# A nanobody against a bacterial ArsR family regulator

A tryptophan on one of the target's helices was the landmark of this site, with a hydrophobic patch beside it and charged residues around the rim. The target was a bacterial ArsR family transcriptional regulator, or possibly one domain of it, and the binder was a nanobody. All structures were modelled, and every statement about binding is a prediction drawn from those models, with nothing measured.

Target: MSKEEKIMTLHPQGKAGVNILKRRYDFIKDFFLKIVQEHGTITFEKLGDMAVDQLTESFDGKVLWYIVTVKLDLEVRGIIERIPKTSPHQLRMKN

Starting nanobody: EVQLVESGGGLVQAGGSLRLSCVASGIDVEKYEMAWYRQPPGNERDWVATILMDVIQYADSVKGRFTVSRDNAKNTLYLQMNSLEPEDTATYYCWDSFDEIWGQGTLVTVSS

Computed backbone of the complex, before any changes:
């Protein structure tokens, strides 16, 4: 079996990201963006709860760890953004 | 509202130890990425360590000397610093991924 492709995630605070399997990154990213798009805006806490509820049985990994890791990556890449002055902070698609 | 309050800084001799605390309110420290950063005098803020769930990462410069832990019942993140060197002198900050905010910092001075 050939080596599976990996992706280096980005982190917002001068820390190197983590090198993870691209298929896991893509799976979590697709879920993440589907939820954000369907809601328009959503709190990160609610999105995390939905991910744990919906993905724990099907995803071979620690769901919340990947959700947090991918959330930070998507923000640095400019794909999602936090809505200013919200607590708990809310997310939306950038653009 | 989320608040992060660091404490435990002070003056310590080289080779000594110090334990920093970061008390969080408004979030669960066990759910989100929490991190320690430090800012040496006249320099930029550098990453020190990260904890997310049961995964802990350290900067190479502190591996083997610093240990991150947390007490979920007290909603508190700790940084145990051993074998301190003058180069560890900095203001140490707690950061959370939930609101992406910083605490006020706590100063650690390591004298030779």
């Amino acid at each position: 079996m050939s080596k599976e492709e990996k992706i280096m995630t980005l982190h917002p605070q001068g820390k190197a990201g983590v090198n993870i399997l691209k298929r896991r990154y893509d799976f979590i990213k697709d879920f993440f963006l589907k939820i954000v798009q369907e809601h328009g805006t959503i709190t990160f806490e609610k999105l995390g709860d939905m991910a744990v509820d919906q993905l724990t049985e099907s995803f071979d990994g620690k769901v919340l760890w990947y959700i947090v890791t991918v959330k930070l990556d998507l923000e640095v890449r400019g794909i999602i953004e936090r809505i200013p002055k919200t607590s708990p902070h809310q997310l939306r698609m950038k653009n | 509202e989320v608040q992060l309050v660091e404490s435990g800084g002070g003056l310590v001799q080289a080779g000594g130890s110090l334990r920093l605390s970061c008390v969080a309110s408004g979030i669960d420290v066990e759910k989100y990425e929490m991190a320690w950063y430090r800012q040496p005098p006249g320099n930029e803020r550098d990453w020190v360590a990260t904890i997310l769930m049961d995964v802990i990462q350290y900067a190479d410069s502190v591996k083997g000397r610093f240990t991150v832990s947390r007490d979920n019942a007290k909603n508190t993140l700790y940084l145990q610093m051993n074998s301190l060197e003058p180069e560890d002198t900095a203001t140490y900050y707690c950061w959370d991924s939930f609101d992406e905010i910083w605490g006020q910092g706590t100063l650690v001075t390591v004298s030779s």

Numbering runs sequentially along each chain and follows no antibody scheme. The tryptophan, target W65, lay against CDR2. CDR1 reached target H11, F44, L64 and V68, framework residues met target Q13 and K15, and CDR3 stretched from target K71 and L72 to R82 and H89. Each mutant was made from, and compared with, the best design so far, called the template.

## The CDR3 tip and the adjoining CDR1

D99->E, in CDR3, outperformed the starting design in silico. The aspartate had made only a backbone hydrogen bond to target R82. Glutamate kept it, added a salt bridge to R82, leaned against target P88 and hydrogen-bonded to the backbone of target H89. One extra methylene apparently brought the carboxylate within reach of these partners. This mutant became the template.

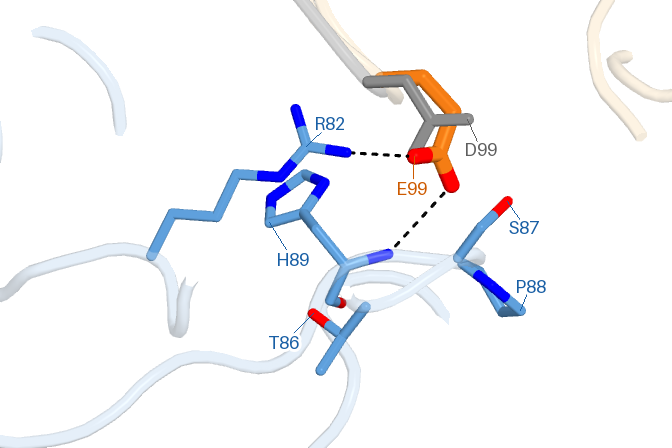
D99->E beside target R82, P88 and H89, with the old side chain in gray, the new one in orange and target residues in blue. Throughout, dashed lines are the polar contacts of just the one model drawn; only those that persist from model to model count as bonds in the text.

Y32->H, in CDR1, reduced predicted binding. The tyrosine had rested against target F44, and the smaller, more polar histidine may have suited that neighbor less well. The mutant could not be placed reliably, so this remained an inference, and tyrosine stayed.

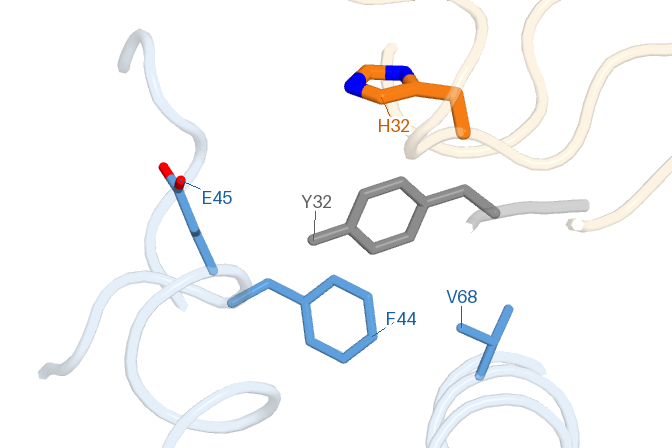
Y32->H near target F44, E45 and V68.

With E99->Y, predicted binding fell sharply, and the complex had no dependable geometry. A neutral aromatic ring cannot form a salt bridge with target R82, and that loss, perhaps along with the added bulk, was the likely cause. Glutamate was kept.

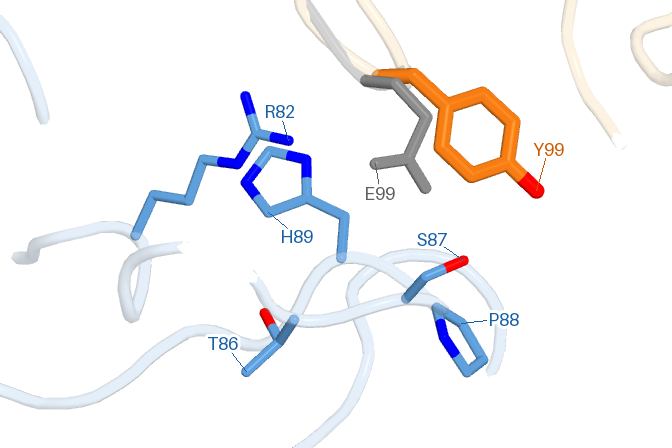
E99->Y beside target R82, P88 and H89.

F98->L, also in CDR3, outperformed the template in silico by a wide margin. Phenylalanine had lain against target E45 and P88. Leucine contacted target F44 and E45 instead and preserved the backbone hydrogen bond to target H89, while binder E99 gained contact with H89. The smaller, branched side chain seemed to fit better beside F44, letting the loop settle. The template now carried L98 and E99.

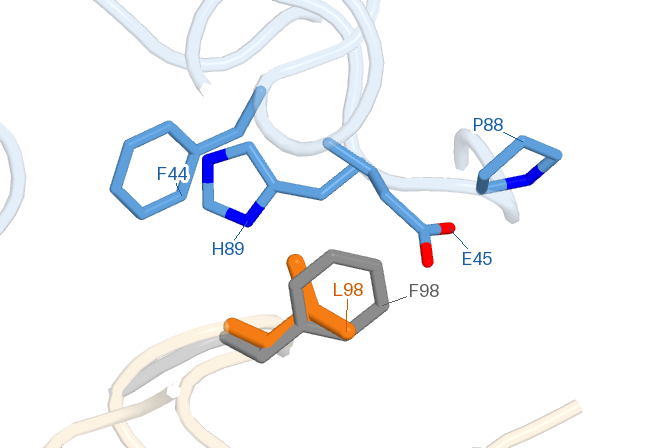
F98->L among target F44, E45, P88 and H89.

Y32->V underperformed in silico. In this template the tyrosine only grazed target E45 and V68, and valine made no lasting contact at all. Binder E33 gained contact with target H11, and binder S97 a backbone hydrogen bond to target K71, but these were evidently not enough, and the change was dropped.

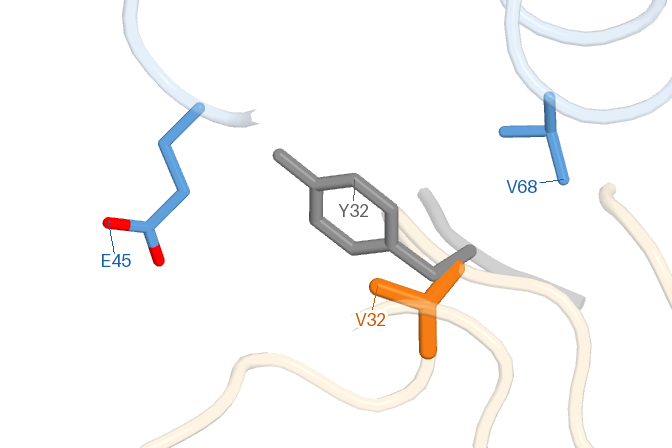
Y32->V near target E45 and V68.

Predicted binding was greatly reduced by E99->R. Arginine kept the backbone hydrogen bond to target R82, still touched P88 and H89, and found a salt bridge with target E45. However, it gave up the R82 salt bridge and the hydrogen bond to the H89 backbone. Those lost bonds, and a positive charge near R82, probably outweighed the new ion pair.

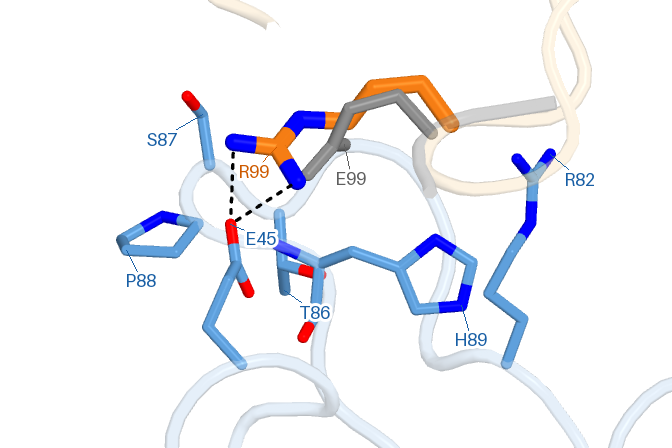
E99->R with target E45, R82, P88 and H89.

## CDR1 and the target's helical face

K31->Y + E100->Y badly underperformed the template in silico. In CDR1, K31 had lain against target L64. In CDR3, E100 had formed a salt bridge with target K71 and touched H89, despite sitting near the like charge of target E75. Neither tyrosine could be located with confidence, and the loss could not be assigned to either change alone.

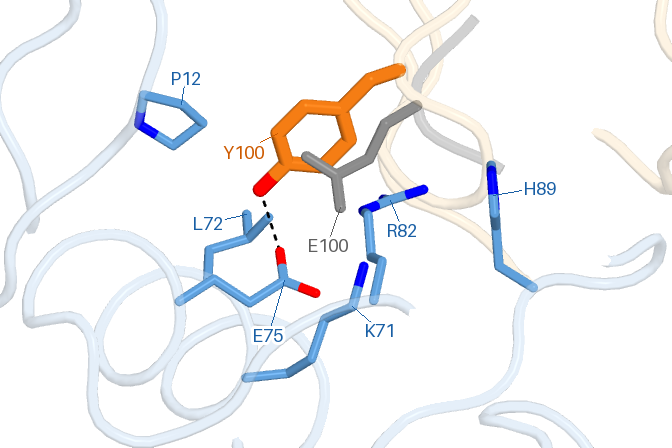
The E100->Y change of this pair, near target K71, L72, E75 and H89.

Y32->S caused a large drop in predicted binding and left the binding mode uncertain. The tyrosine's light contact with target E45 and V68 hardly explained so large an effect. Its ring may have helped to shape CDR1, which a small serine would do poorly.

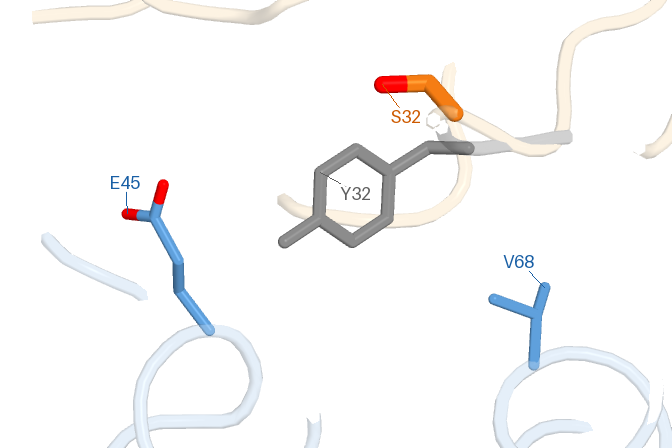
Y32->S laid onto the template's pose, near target E45 and V68.

For E33->P, the next position in CDR1, predicted binding was much reduced, and again no trustworthy arrangement emerged. The glutamate had hydrogen-bonded to target H11. Proline cannot offer that side-chain bond and also restricts the backbone, so either effect could have been responsible.

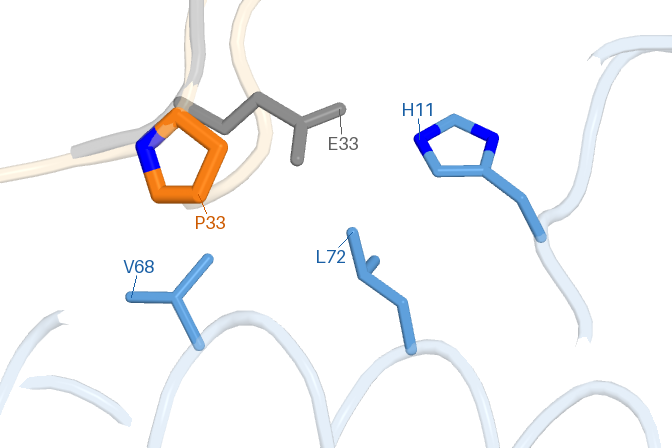
E33->P laid onto the template's pose, near target H11, V68 and L72.

## CDR3 along the site, and its neighbors

T50->M + L98->N strongly underperformed in silico, without a well-defined complex. T50, in CDR2, had touched target K15, and L98 had sat against target F44 and E45. A polar amide would be a poor partner for the F44 ring, but the longer methionine might equally have crowded K15. Neither change was retained.

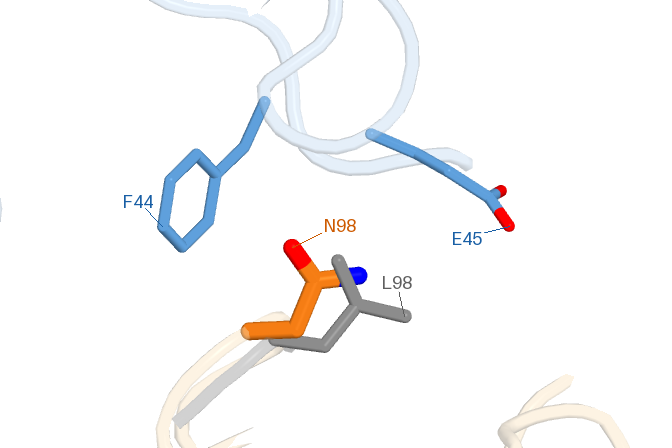
The L98->N change of this pair, laid onto the template's pose beside target F44 and E45.

S97->Y, in CDR3, reduced predicted binding severely. Serine had sat against target L72, whereas tyrosine reached over to target H11, P12 and Q13. Although a few contacts appeared elsewhere, binder W95 lost target H11 and L72, and binder L98 lost target E45. The new ring seemed to compete with W95 for space and unsettle the loop.

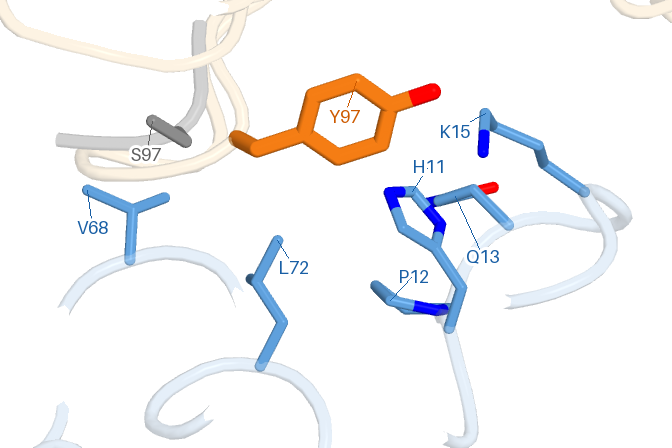
S97->Y among target H11, P12, Q13 and L72.

The reversion E99->D underperformed the template in silico. Aspartate kept the backbone hydrogen bond to target R82 and bonded to target S87 and the H89 backbone, but the R82 salt bridge and the close fit against P88 and H89 were gone. Since the charge was the same, side-chain length was the likely difference.

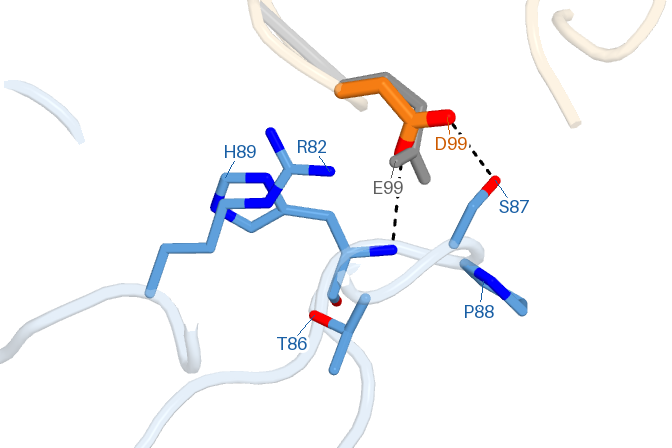
E99->D beside target R82, S87, P88 and H89.

Predicted binding was reduced with V55->F + E100->Y. In CDR2, phenylalanine kept the valine's contact with target W65 and added target V18. Tyrosine at 100 touched target P12 and L72 and hydrogen-bonded to E75, removing the like-charge pairing but also the salt bridge to K71. That bridge may have been worth more than the new contacts, though the two changes could not be separated.

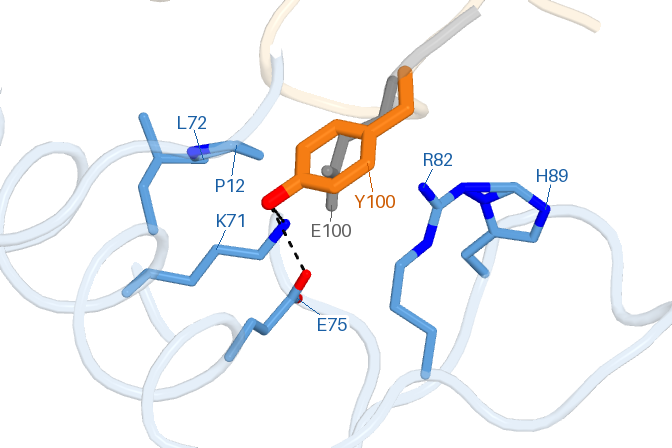
The E100->Y change of this pair, with target P12, K71, L72 and E75.

L98->K fell far below the template in silico and could not be modelled in a reliable position. Target E45 might have seemed a natural partner for lysine, but the leucine had also covered target F44. Placing a charge against that ring was probably costly, consistent with a preference for a compact hydrophobic residue.

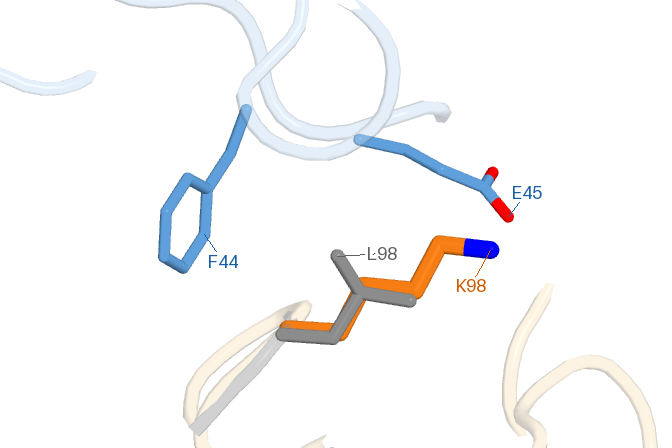
L98->K laid onto the template's pose, beside target F44 and E45.

## CDR1 beside target F44

Y32->F reduced predicted binding. Where tyrosine had only brushed target E45 and V68, phenylalanine pressed against F44 and E45, and binder L98 lost its own contact with E45. The ring may have intruded on the leucine's space. Tyrosine was kept, although its direct contacts did not explain its advantage over all the replacements tried.

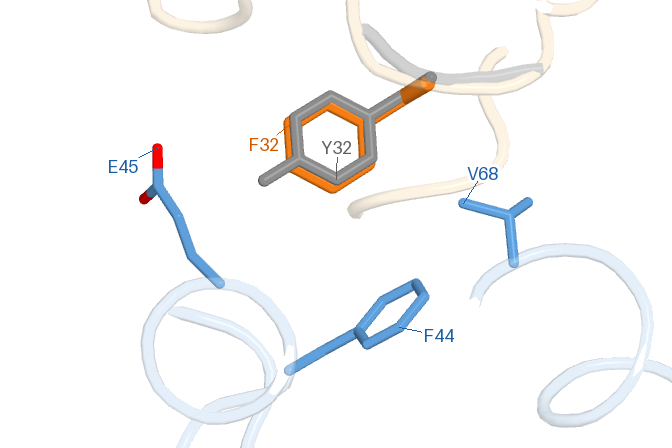
Y32->F near target F44, E45 and V68.

## The charged rim: target K71 and K15

E100->P heavily underperformed in silico. The salt bridge to target K71 disappeared, and proline made only glancing contact with target R82. Binder L98 also lost target E45, and binder E99 lost both its hydrogen bond and its close contact with target H89. Beyond removing a charge, proline appeared to distort the CDR3 tip.

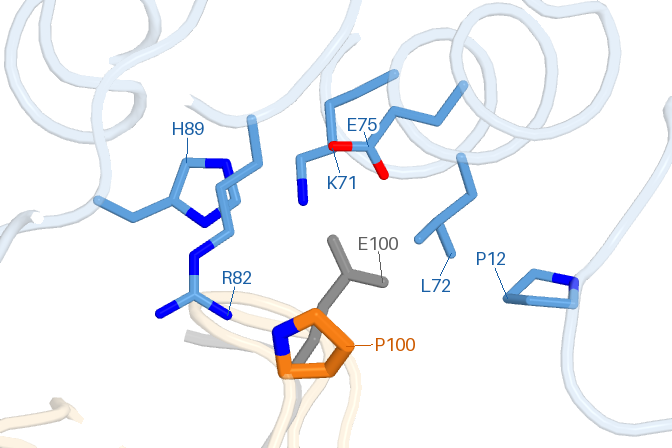
E100->P near target K71, E75, R82 and H89.

V55->T + Q57->E, both in CDR2, improved predicted binding. Threonine, similar in shape to valine, stayed against target W65 and added a hydrogen bond to it. Glutamate turned the glutamine's hydrogen bond with target K15 into a salt bridge. Each plausibly helped by adding suitable polarity without bulk, but neither was tested alone. Both entered the template.

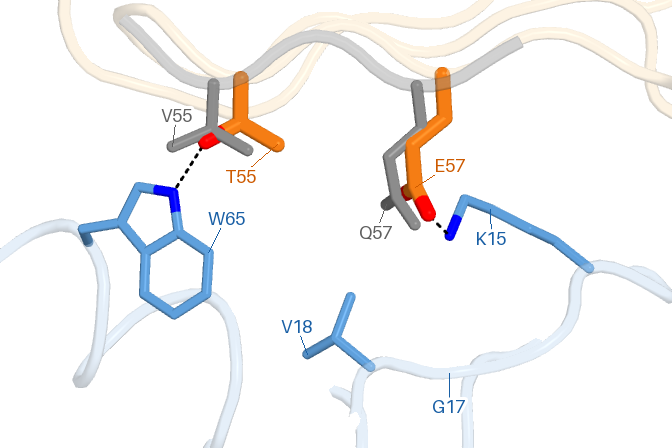
V55->T + Q57->E with target K15, V18 and W65.

With K31->Q + E100->I, predicted binding was far weaker. Glutamine touched target L64 as lysine had. Isoleucine lost the salt bridge to target K71 and only skimmed K71, L72 and R82, while binder W95 lost target P12. The contacts pointed toward position 100, though a contribution from 31 could not be excluded. Neither change was kept.

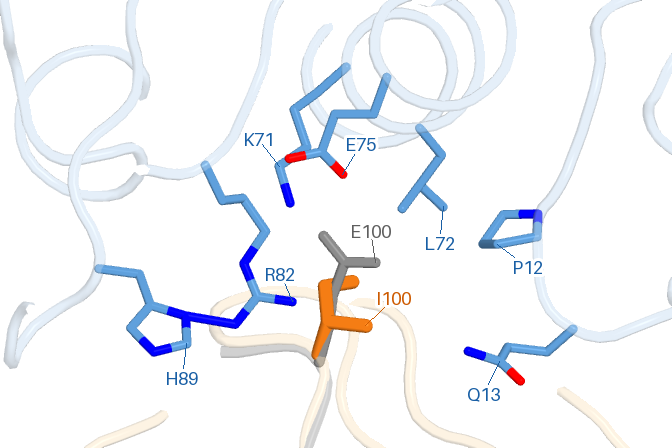
The E100->I change of this pair, near target K71, L72, E75 and R82.

## The final complex

The best design overall carried V55->T + Q57->E + F98->L + D99->E. It far outperformed the starting nanobody in silico, and its interface was modelled with confidence.

Final nanobody: EVQLVESGGGLVQAGGSLRLSCVASGIDVEKYEMAWYRQPPGNERDWVATILMDTIEYADSVKGRFTVSRDNAKNTLYLQMNSLEPEDTATYYCWDSLEEIWGQGTLVTVSS

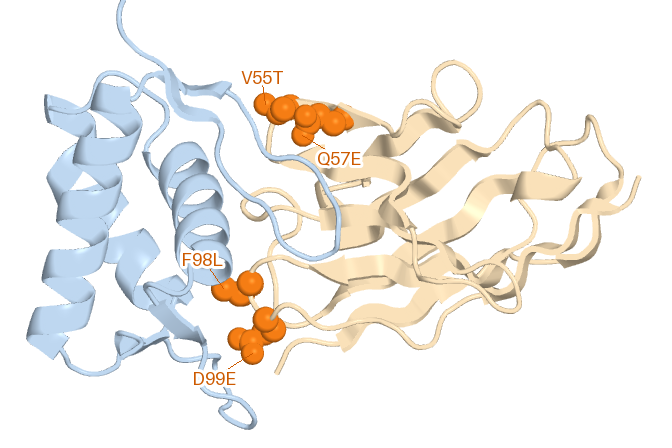
The final complex, with the target in pale blue, the binder in pale orange and the side chains that differ from the start as orange spheres.

## What the target wanted from a binder

The predictions favored a closely fitted CDR3. Binder position 98 did best with a compact hydrophobic leucine against target F44 and E45. Position 99 needed an acid long enough to reach target R82 and the H89 backbone. Glutamate at 100 paired with target K71, and every mutant lacking it underperformed, despite the nearby target E75. A small serine at 97 left room for binder W95 against target H11, P12 and L72.

In CDR2, the models favored threonine at 55 and glutamate at 57 as a pair, facing target W65 and K15, while binder L52 and M53 covered the hydrophobic surface around W65. In CDR1, they favored keeping tyrosine at 32 and the hydrogen bond from E33 to target H11. Framework residues Y37, W47 and W102 met target Q13 and K15 but were never varied.

The predictions argued against aromatic bulk at binder positions 97 to 99, lysine at 98, arginine at 99, and proline at 33 or 100. Extra contacts did not guarantee better predicted binding, particularly when they came at the expense of a salt bridge or a neighbor's fit.